Designing a minibinder against Bacteroidota HtpG

The surface that the binder covers on the molecular chaperone HtpG, from Bacteroidota, is a largely hydrophobic patch formed by helices near the start of the target chain, bordered by loops and short strands that offer hydrogen-bonding groups. The 87-residue binder meets it mainly with its second helix, helped by the following loop and its third helix. Nothing here is measured: all structures and effects are computed predictions.

Target sequence: MLNSVEDFVLLNNTNNEFFTLEEYKTKVKDFQTDKNGQLIWLYTGDADQQHSFIQTAQQNQYDVLLMNSPIDNHFMQHLEMKLEKTTFKRVDADVVQKLIEKEEAAKHTLTEEQSNQVKALFEKALNNSAMKVEIESLPAETMPVTITMEEWMRRMKEMSKMGGGPMSFYGSMPDSYKVAINANHKLIGKILSADESMQATLAKQACDLALLSQGLLKGADLTQFVNRSLEVL

Starting binder sequence: MSSSSSIKERIIRFLIRLYKRFKRLLEIVESGGDSEGGKKKAHVIRKILKYINGYLFVISSDDDEFDFETLLPQLEEEIRDILSKLQ

The two are predicted to dock like this:
Amino acid sequence: MLNSVEDFVLLNNTNNEFFTLEEYKTKVKDFQTDKNGQLIWLYTGDADQQHSFIQTAQQNQYDVLLMNSPIDNHFMQHLEMKLEKTTFKRVDADVVQKLIEKEEAAKHTLTEEQSNQVKALFEKALNNSAMKVEIESLPAETMPVTITMEEWMRRMKEMSKMGGGPMSFYGSMPDSYKVAINANHKLIGKILSADESMQATLAKQACDLALLSQGLLKGADLTQFVNRSLEVL
Amino acid sequence: MSSSSSIKERIIRFLIRLYKRFKRLLEIVESGGDSEGGKKKAHVIRKILKYINGYLFVISSDDDEFDFETLLPQLEEEIRDILSKLQ
């Protein structure tokens, strides 16, 4: 009989490296502790689908665990209850700067009126009330538009994706997304100086890129995106 | 239920035996050196050990919420899929 089931726990990351709990805590504690002293363990259930989110996390020196077994939601829930000051966050639950909050956040120079203008433009381009647009102050090199999935809906969709039968009923629940607009990206300045026709074009293209990265661009919208992209070549 | 508790104990014992067998196999493979074939085999065995450990952890941590009758076939399928990649 095992003395402690924690002695058996193994984790692996998206780079196929394996860790005990203590090895993993040591690996990430210096880079993945937020401003409140909470240690954040980032994870993905689908490394291919979430490749861009994983790459962004890794560019910020964060590690991403692979949690692609049907048992892994229960595993993470129980492990969080046993670990002190440790939280699992899915790599697409928010922009990387908010997944692991540091002491200093970037500032942006948009006025309230400019922020409202940009927000309204992207809301129109998305044309989807389930997608809540927010203006964020992120590093200038960060993507101009990022679409993230609310925590509880993300869990339900993951269960539906991996199972059939009773779990498929969760796939009919409405999706809810957050859309982060990076106020500090050069695209925002370009939009603010452009005429209305160009503003709509730039916003639509940026939104479609974000939808594509989240795996949400399909059908006629994907065809239009491809045709529009060919026109720019 | 008492029959649910008996099934849980049998599943735990089975998983522990399976863990020990794969752990021994990993030791044998790792003692064979650093060949690419050996590294591939060790990676696959570690993945299997991770899955067994995950199931043991959840089963040992949950009171009566799990459908153990569903979990074991699911784990068996995962292990079979992983092993098919060694052929």
């Amino acid at each position: 009989m095992l003395n402690s089931v924690e002695d058996f726990v193994l984790l692996n990351n998206t780079n196929n490296e394996f860790f005990t709990l203590e090895e993993y805590k040591t690996k990430v504690k210096d880079f993945q502790t937020d401003k409140n002293g909470q240690l954040i363990w980032l994870y993905t259930g689908d490394a291919d689908q979430q490749h861009s989110f994983i790459q962004t996390a890794q560019q910020n020196q964060y590690d991403v665990l692979l949690m692609n077994s049907p048992i892994d939601n229960h595993f993470m829930q129980h492990l969080e209850m046993k670990l002190e000051k440790t939280t699992f966050k899915r790599v697409d639950a928010d922009v990387v700067q908010k997944l692991i909050e540091k002491e200093e956040a970037a500032k942006h120079t948009l006025t309230e009126e400019q922020s409202n203008q940009v927000k309204a433009l992207f809301e129109k381009a998305l044309n989807n009330s389930a997608m809540k647009v927010e203006i964020e102050s992120l590093p200038a090199e960060t993507m101009p538009v990022t679409i993230t999935m609310e925590e509880w809906m993300r869990r339900m969709k993951e269960m539906s994706k991996m199972g059939g039968g009773p779990m498929s009923f969760y796939g009919s629940m409405p999706d809810s997304y957050k859309v982060a607009i990076n106020a500090n990206h050069k695209l925002i300045g370009k939009i603010l100086s452009a005429d209305e026709s160009m503003q709509a074009t730039l916003a639509k293209q940026a939104c479609d890129l974000a939808l594509l990265s989240q795996g949400l661009l399909k059908g006629a919208d994907l065809t239009q995106f491809v045709n529009r992209s060919l026109e720019v070549l | 239920m008492s029959s649910s508790s008996s099934i849980k104990e049998r599943i735990i014992r089975f998983l522990i035996r399976l863990y020990k067998r794969f752990k021994r196999l990993l030791e044998i493979v790792e003692s064979g050196g650093d060949s690419e074939g050996g590294k591939k085999k060790a990676h696959v065995i570690r993945k299997i050990l991770k899955y067994i450990n995950g199931y043991l952890f959840v089963i040992s941590s949950d009171d009566d919420e799990f459908d153990f009758e569903t979990l074991l076939p699911q784990l068996e399928e995962e292990i079979r899929d992983i092993l098919s990649k060694l052929q």

The starting design is the first lead. In it, the binder's F57 lies among the target's V5, E6, V9, F75, H78, L79 and K82, while the other end of the second helix reaches the target's N16 and F18. Every mutation is made in the binder, on the current lead.

The first candidate changes S to Y at position 4, in the first helix, where the serine makes no lasting contact with the target. Predicted binding is on par with the current lead. The tyrosine finds no partner either, so the lead stays as it is.

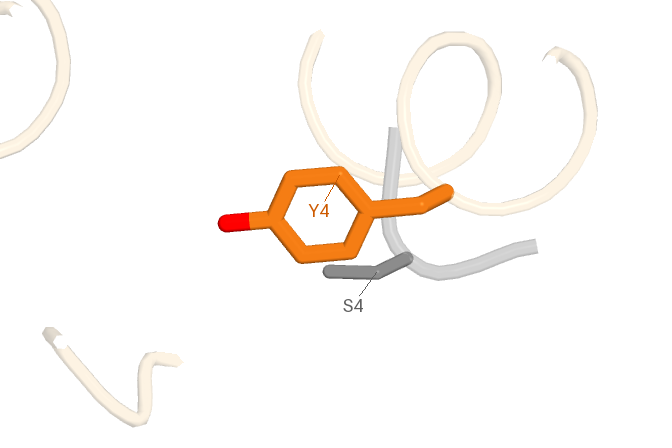
S to Y at position 4, with no target residue near enough to draw; close-ups show the old side chain in gray, the new in orange and target residues in blue. In every panel, a dashed line is a polar contact in that particular model; a bond that most other predictions lack is treated as absent in the text.

The next mutation is G to A at position 54, in the second helix, where glycine only grazes the target's I71 and F75. The predicted effect is stronger binding, and this becomes the current lead. The alanine rests against F75, and the binder's V58 gains contact with the target's H78. The methyl group probably fills a small hydrophobic gap, and alanine also favors a helix more than glycine does.

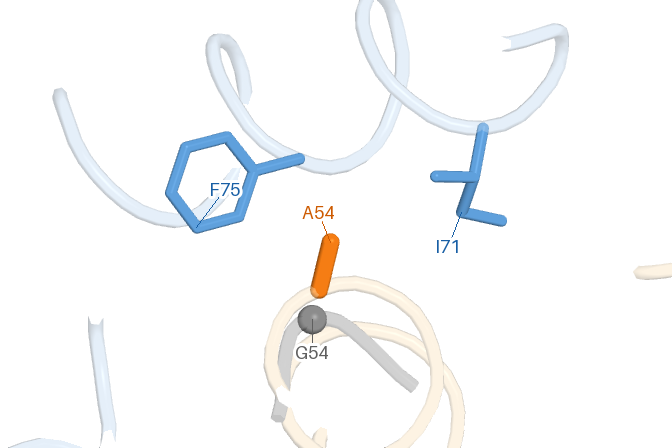
G to A at position 54, with the target's I71 and F75.

One turn along, a candidate changes V to I at position 58. The valine sits against the target's I71, H74, F75 and H78. Against the current lead, the prediction is worse, and valine stays. Isoleucine touches the same residues, but the binder's S61 loses contact with H78. The site seems to be full already, so an extra carbon may push neighbors away.

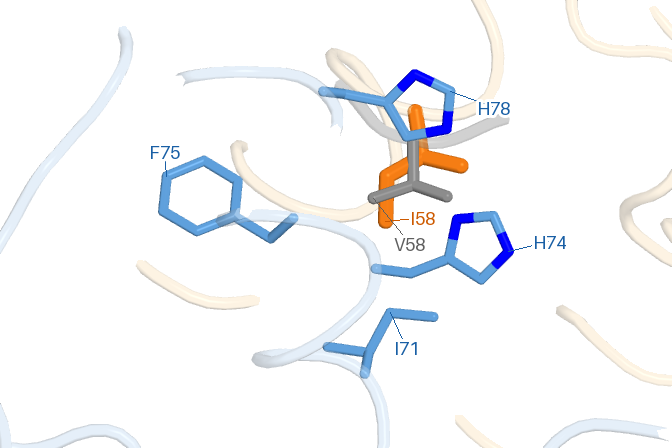
V to I at position 58, with the target's I71, H74, F75 and H78.

R to D at position 13 reverses a charge in the first helix, where the arginine has no stable target contact. The binder's predicted hold on the target is essentially unchanged. Aspartate makes no contact either, suggesting that charge here matters little, and it is not kept.

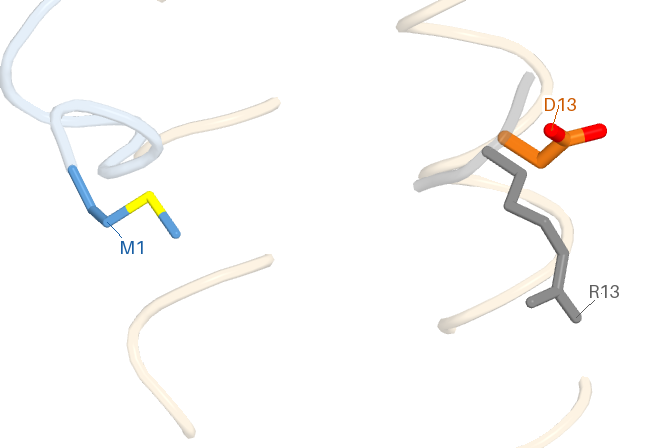
R to D at position 13, with the target's M1.

Also in the first helix, I to V at position 16 shortens a side chain that just brushes the target's L2. With valine in the binder, predicted affinity holds. The faint contact disappears, apparently at little cost, and the lead keeps isoleucine.

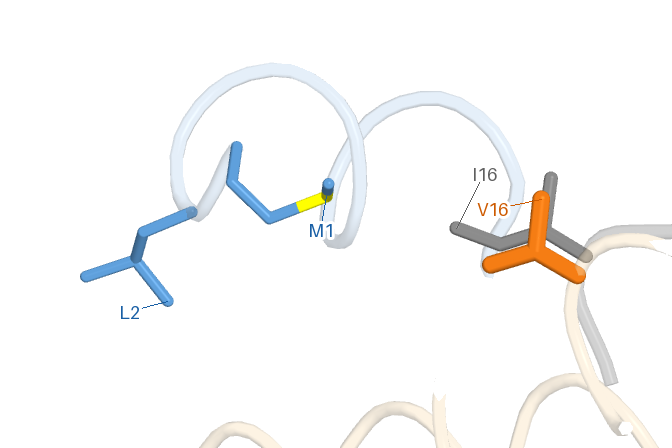
I to V at position 16, with the target's M1 and L2.

The next candidate changes K to M at position 50, in the second helix. The lysine lies against the target's L10 and N12, and hydrogen-bonds to N12 and the backbone of L66. This binder is predicted to be about as tight as the current lead. Methionine gives up the hydrogen bonds but lies along the target's L10, L11, N12 and F18. Wider nonpolar contact from a similarly slender chain plausibly offsets the loss. Lysine is retained.

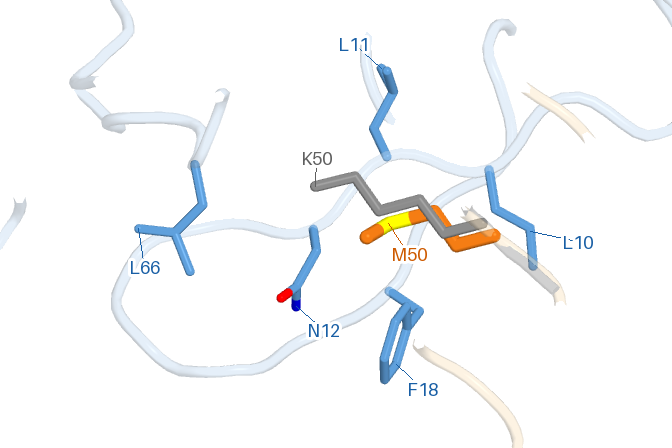
K to M at position 50, with the target's L10, L11, N12, F18 and L66.

I to V at position 12 trims a first-helix residue with no persistent target contact. Binding is expected to get neither stronger nor weaker. Valine likewise stays out of the interface, and the lead is unchanged.

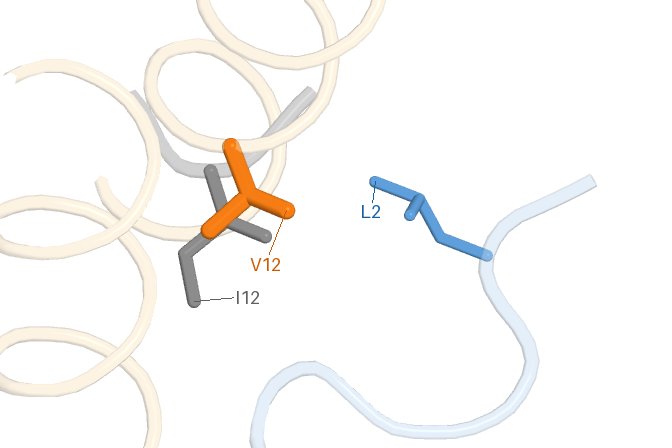
I to V at position 12, with the target's L2.

K to F at position 50 replaces the lysine that links the target's L10, N12 and L66 backbone. The prediction is far worse than for the current lead, and the mutation is dropped. No reliable bound arrangement emerges, so new contacts cannot be assigned. Since methionine is tolerated, lost charge and hydrogen bonds alone are an unlikely explanation. The site more probably admits a flexible, unbranched chain and has no room for a rigid ring.

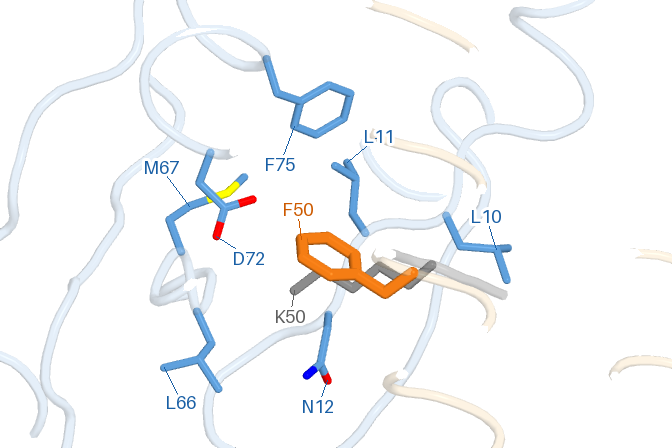
K to F at position 50, with the target's L10, L11, N12, L66, M67, D72 and F75.

In the loop after the second helix, a candidate changes D to L at position 67, where the aspartate has no regular partner on the target. The modelled grip on the target stays about the same. Leucine reaches the target's H74, and the binder's D62 now touches and hydrogen-bonds to H78, but the binder's F66 leaves the target's I71 and H74. The loop appears to trade one set of contacts for another, and the mutation is not carried forward.

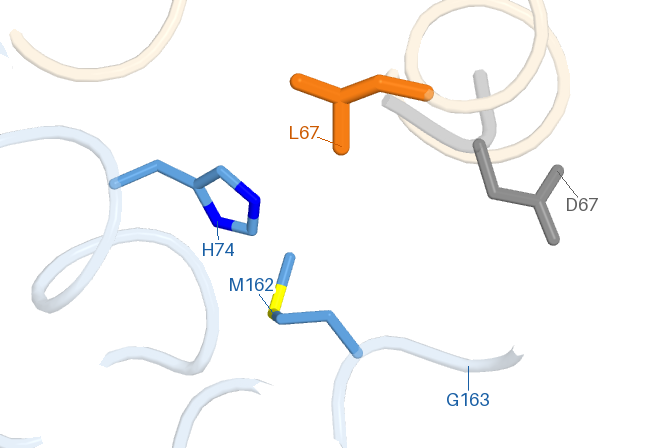
D to L at position 67, with the target's H74, M162 and G163.

R to Y at position 13 puts an aromatic ring in place of the arginine that stays clear of the target. Predicted affinity holds level, and the lead stands. Tyrosine forms no lasting contact, so this position seems indifferent to basic, acidic and aromatic side chains alike.

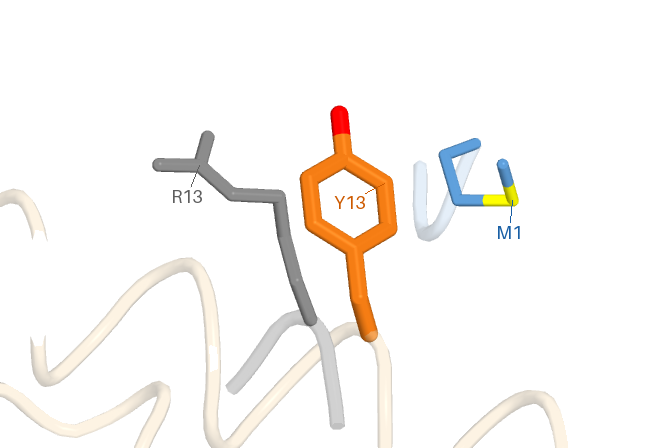
R to Y at position 13, with the target's M1.

The next mutation is K to L at position 47, in the second helix, where lysine only skims the target's F18. The binder is expected to be much tighter than the current lead, and it takes over as lead. Leucine makes just light contact with the target's N12 and F18, while farther away the binder's F66 gains the target's M162. These contacts do not explain so large a gain. Possibly a compact, helix-favoring nonpolar residue suits the edge of F18 better than a charge does.

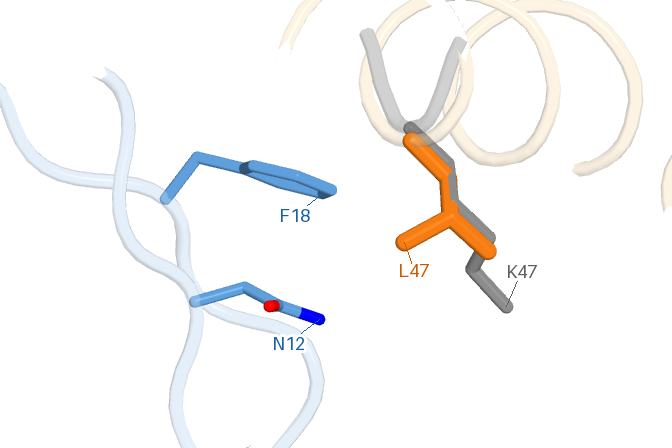
K to L at position 47, with the target's N12 and F18.

L to F at position 47 enlarges the residue that lightly touches the target's N12 and F18. The computed effect is much weaker binding, so leucine stays. Phenylalanine presses against the target's N12, F18 and L66, and the binder's K50 also picks up F18. More contact does not mean a better fit here: the ring may be too bulky, whereas leucine provides nonpolar character without crowding.

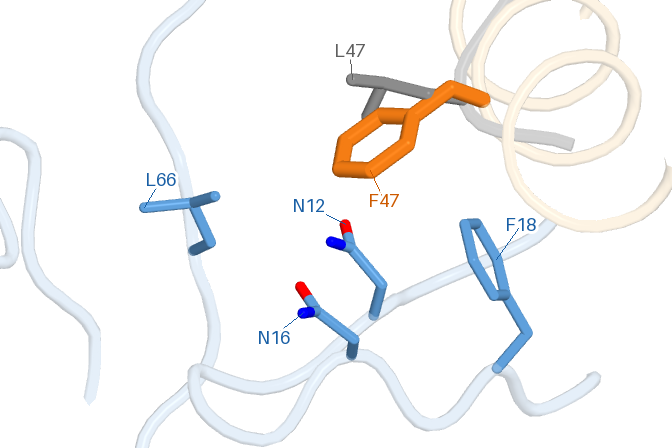
L to F at position 47, with the target's N12, N16, F18 and L66.

Another candidate changes Y to N at position 55, where the second helix lays a tyrosine against the target's I71. It is predicted to be far worse than the current lead and is set aside. Asparagine still touches I71, and the binder's Y51 now does too. However, Y51 loses its hydrogen bond to the target's N68, and the binder's F66 and Q74 lose the target's M162 and P70, respectively. The large ring probably both covers I71 and braces the surrounding binder residues, which a small polar side chain cannot do.

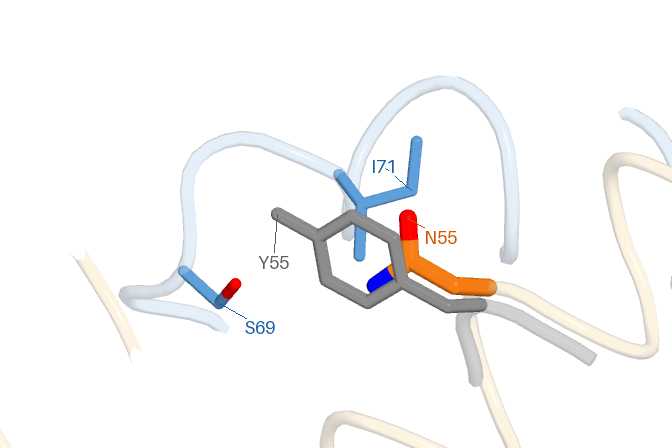
Y to N at position 55, with the target's S69 and I71.

In the third helix, L to E at position 71 replaces a binder leucine that is in marginal contact with the target's I71. The binder's predicted hold is weaker, and leucine is kept. Glutamate makes no lasting target contact. The binder's D63 gains a hydrogen bond to the target's H74, while its F66 loses the target's M162. The leucine may complete a nonpolar rim around the target's I71, where a charge would be unwelcome.

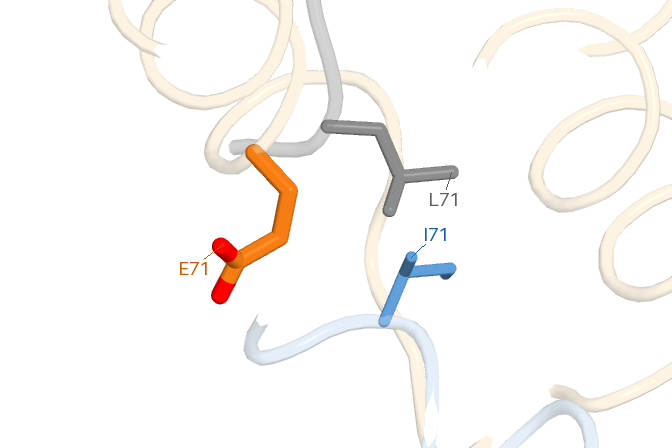
L to E at binder position 71, with the target's I71.

N to S at position 53 shortens a second-helix residue that touches the target's F8 and hydrogen-bonds to its backbone. With serine in place, predicted affinity rises, and this becomes the current lead. The serine contacts the target's F8 and V9 and hydrogen-bonds to the backbone of L10 instead. The binder's I16 and L56 also reach F8, and its S60 reaches the target's V5. The smaller side chain probably lets this stretch of the target settle closer while still providing a backbone hydrogen bond.

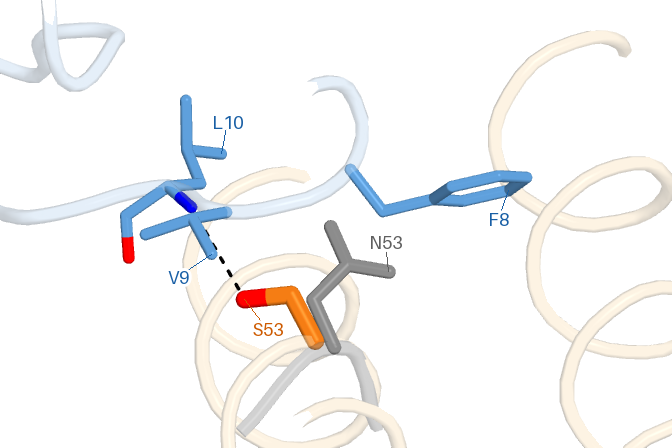
N to S at position 53, with the target's F8, V9 and L10.

S to N at position 61 alters a residue just beyond the second helix that rests on the target's H78. Modelled binding is level with the current lead. Asparagine hydrogen-bonds to the target's K82 instead, and the binder's V58 loses H78. The gain and losses seem to cancel, and serine stays.

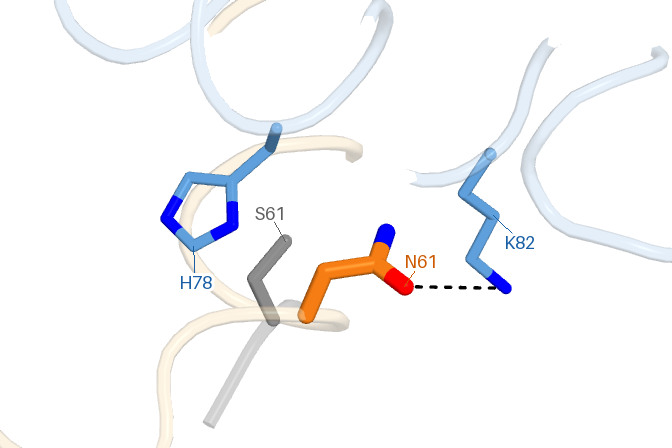
S to N at position 61, with the target's H78 and K82.

The best design overall carries G to A at position 54, K to L at position 47 and N to S at position 53, all in the second helix. It is predicted to bind far better than the start, with a confidently modelled interface.

Final binder sequence: MSSSSSIKERIIRFLIRLYKRFKRLLEIVESGGDSEGGKKKAHVIRLILKYISAYLFVISSDDDEFDFETLLPQLEEEIRDILSKLQ

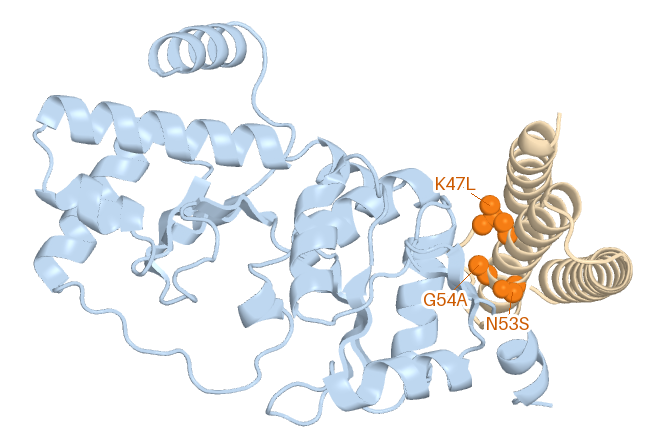
The whole final complex, with the target in pale blue, the binder in pale orange and the side chains that differ from the start as orange spheres.

For this target, the predictions favor a closely fitted helix with carefully sized side chains. The binder's F57 has the broadest set of contacts, although no candidate tests it. Around it, the favored residues are alanine at 54 against the target's F75, valine at 58 against the target's H74 and H78, and tyrosine at 55 over the target's I71, with leucine at binder position 71 alongside. Toward the target's F8 to F18 stretch, the predictions favor a small hydrogen-bonding serine at 53, a slender lysine or methionine at 50, and leucine at 47. The binder's Y51 and E78, also untested, add hydrogen bonds to the target's N68 and S69.

The predictions argue against phenylalanine at binder position 47 or 50, extra bulk at 58, a small polar residue at 55 and an acid at 71. The mutations tried in the first helix and the loop make little predicted difference. What the predictions favor most is a side chain that fits its place along the second helix, even when a larger one would touch more of the target.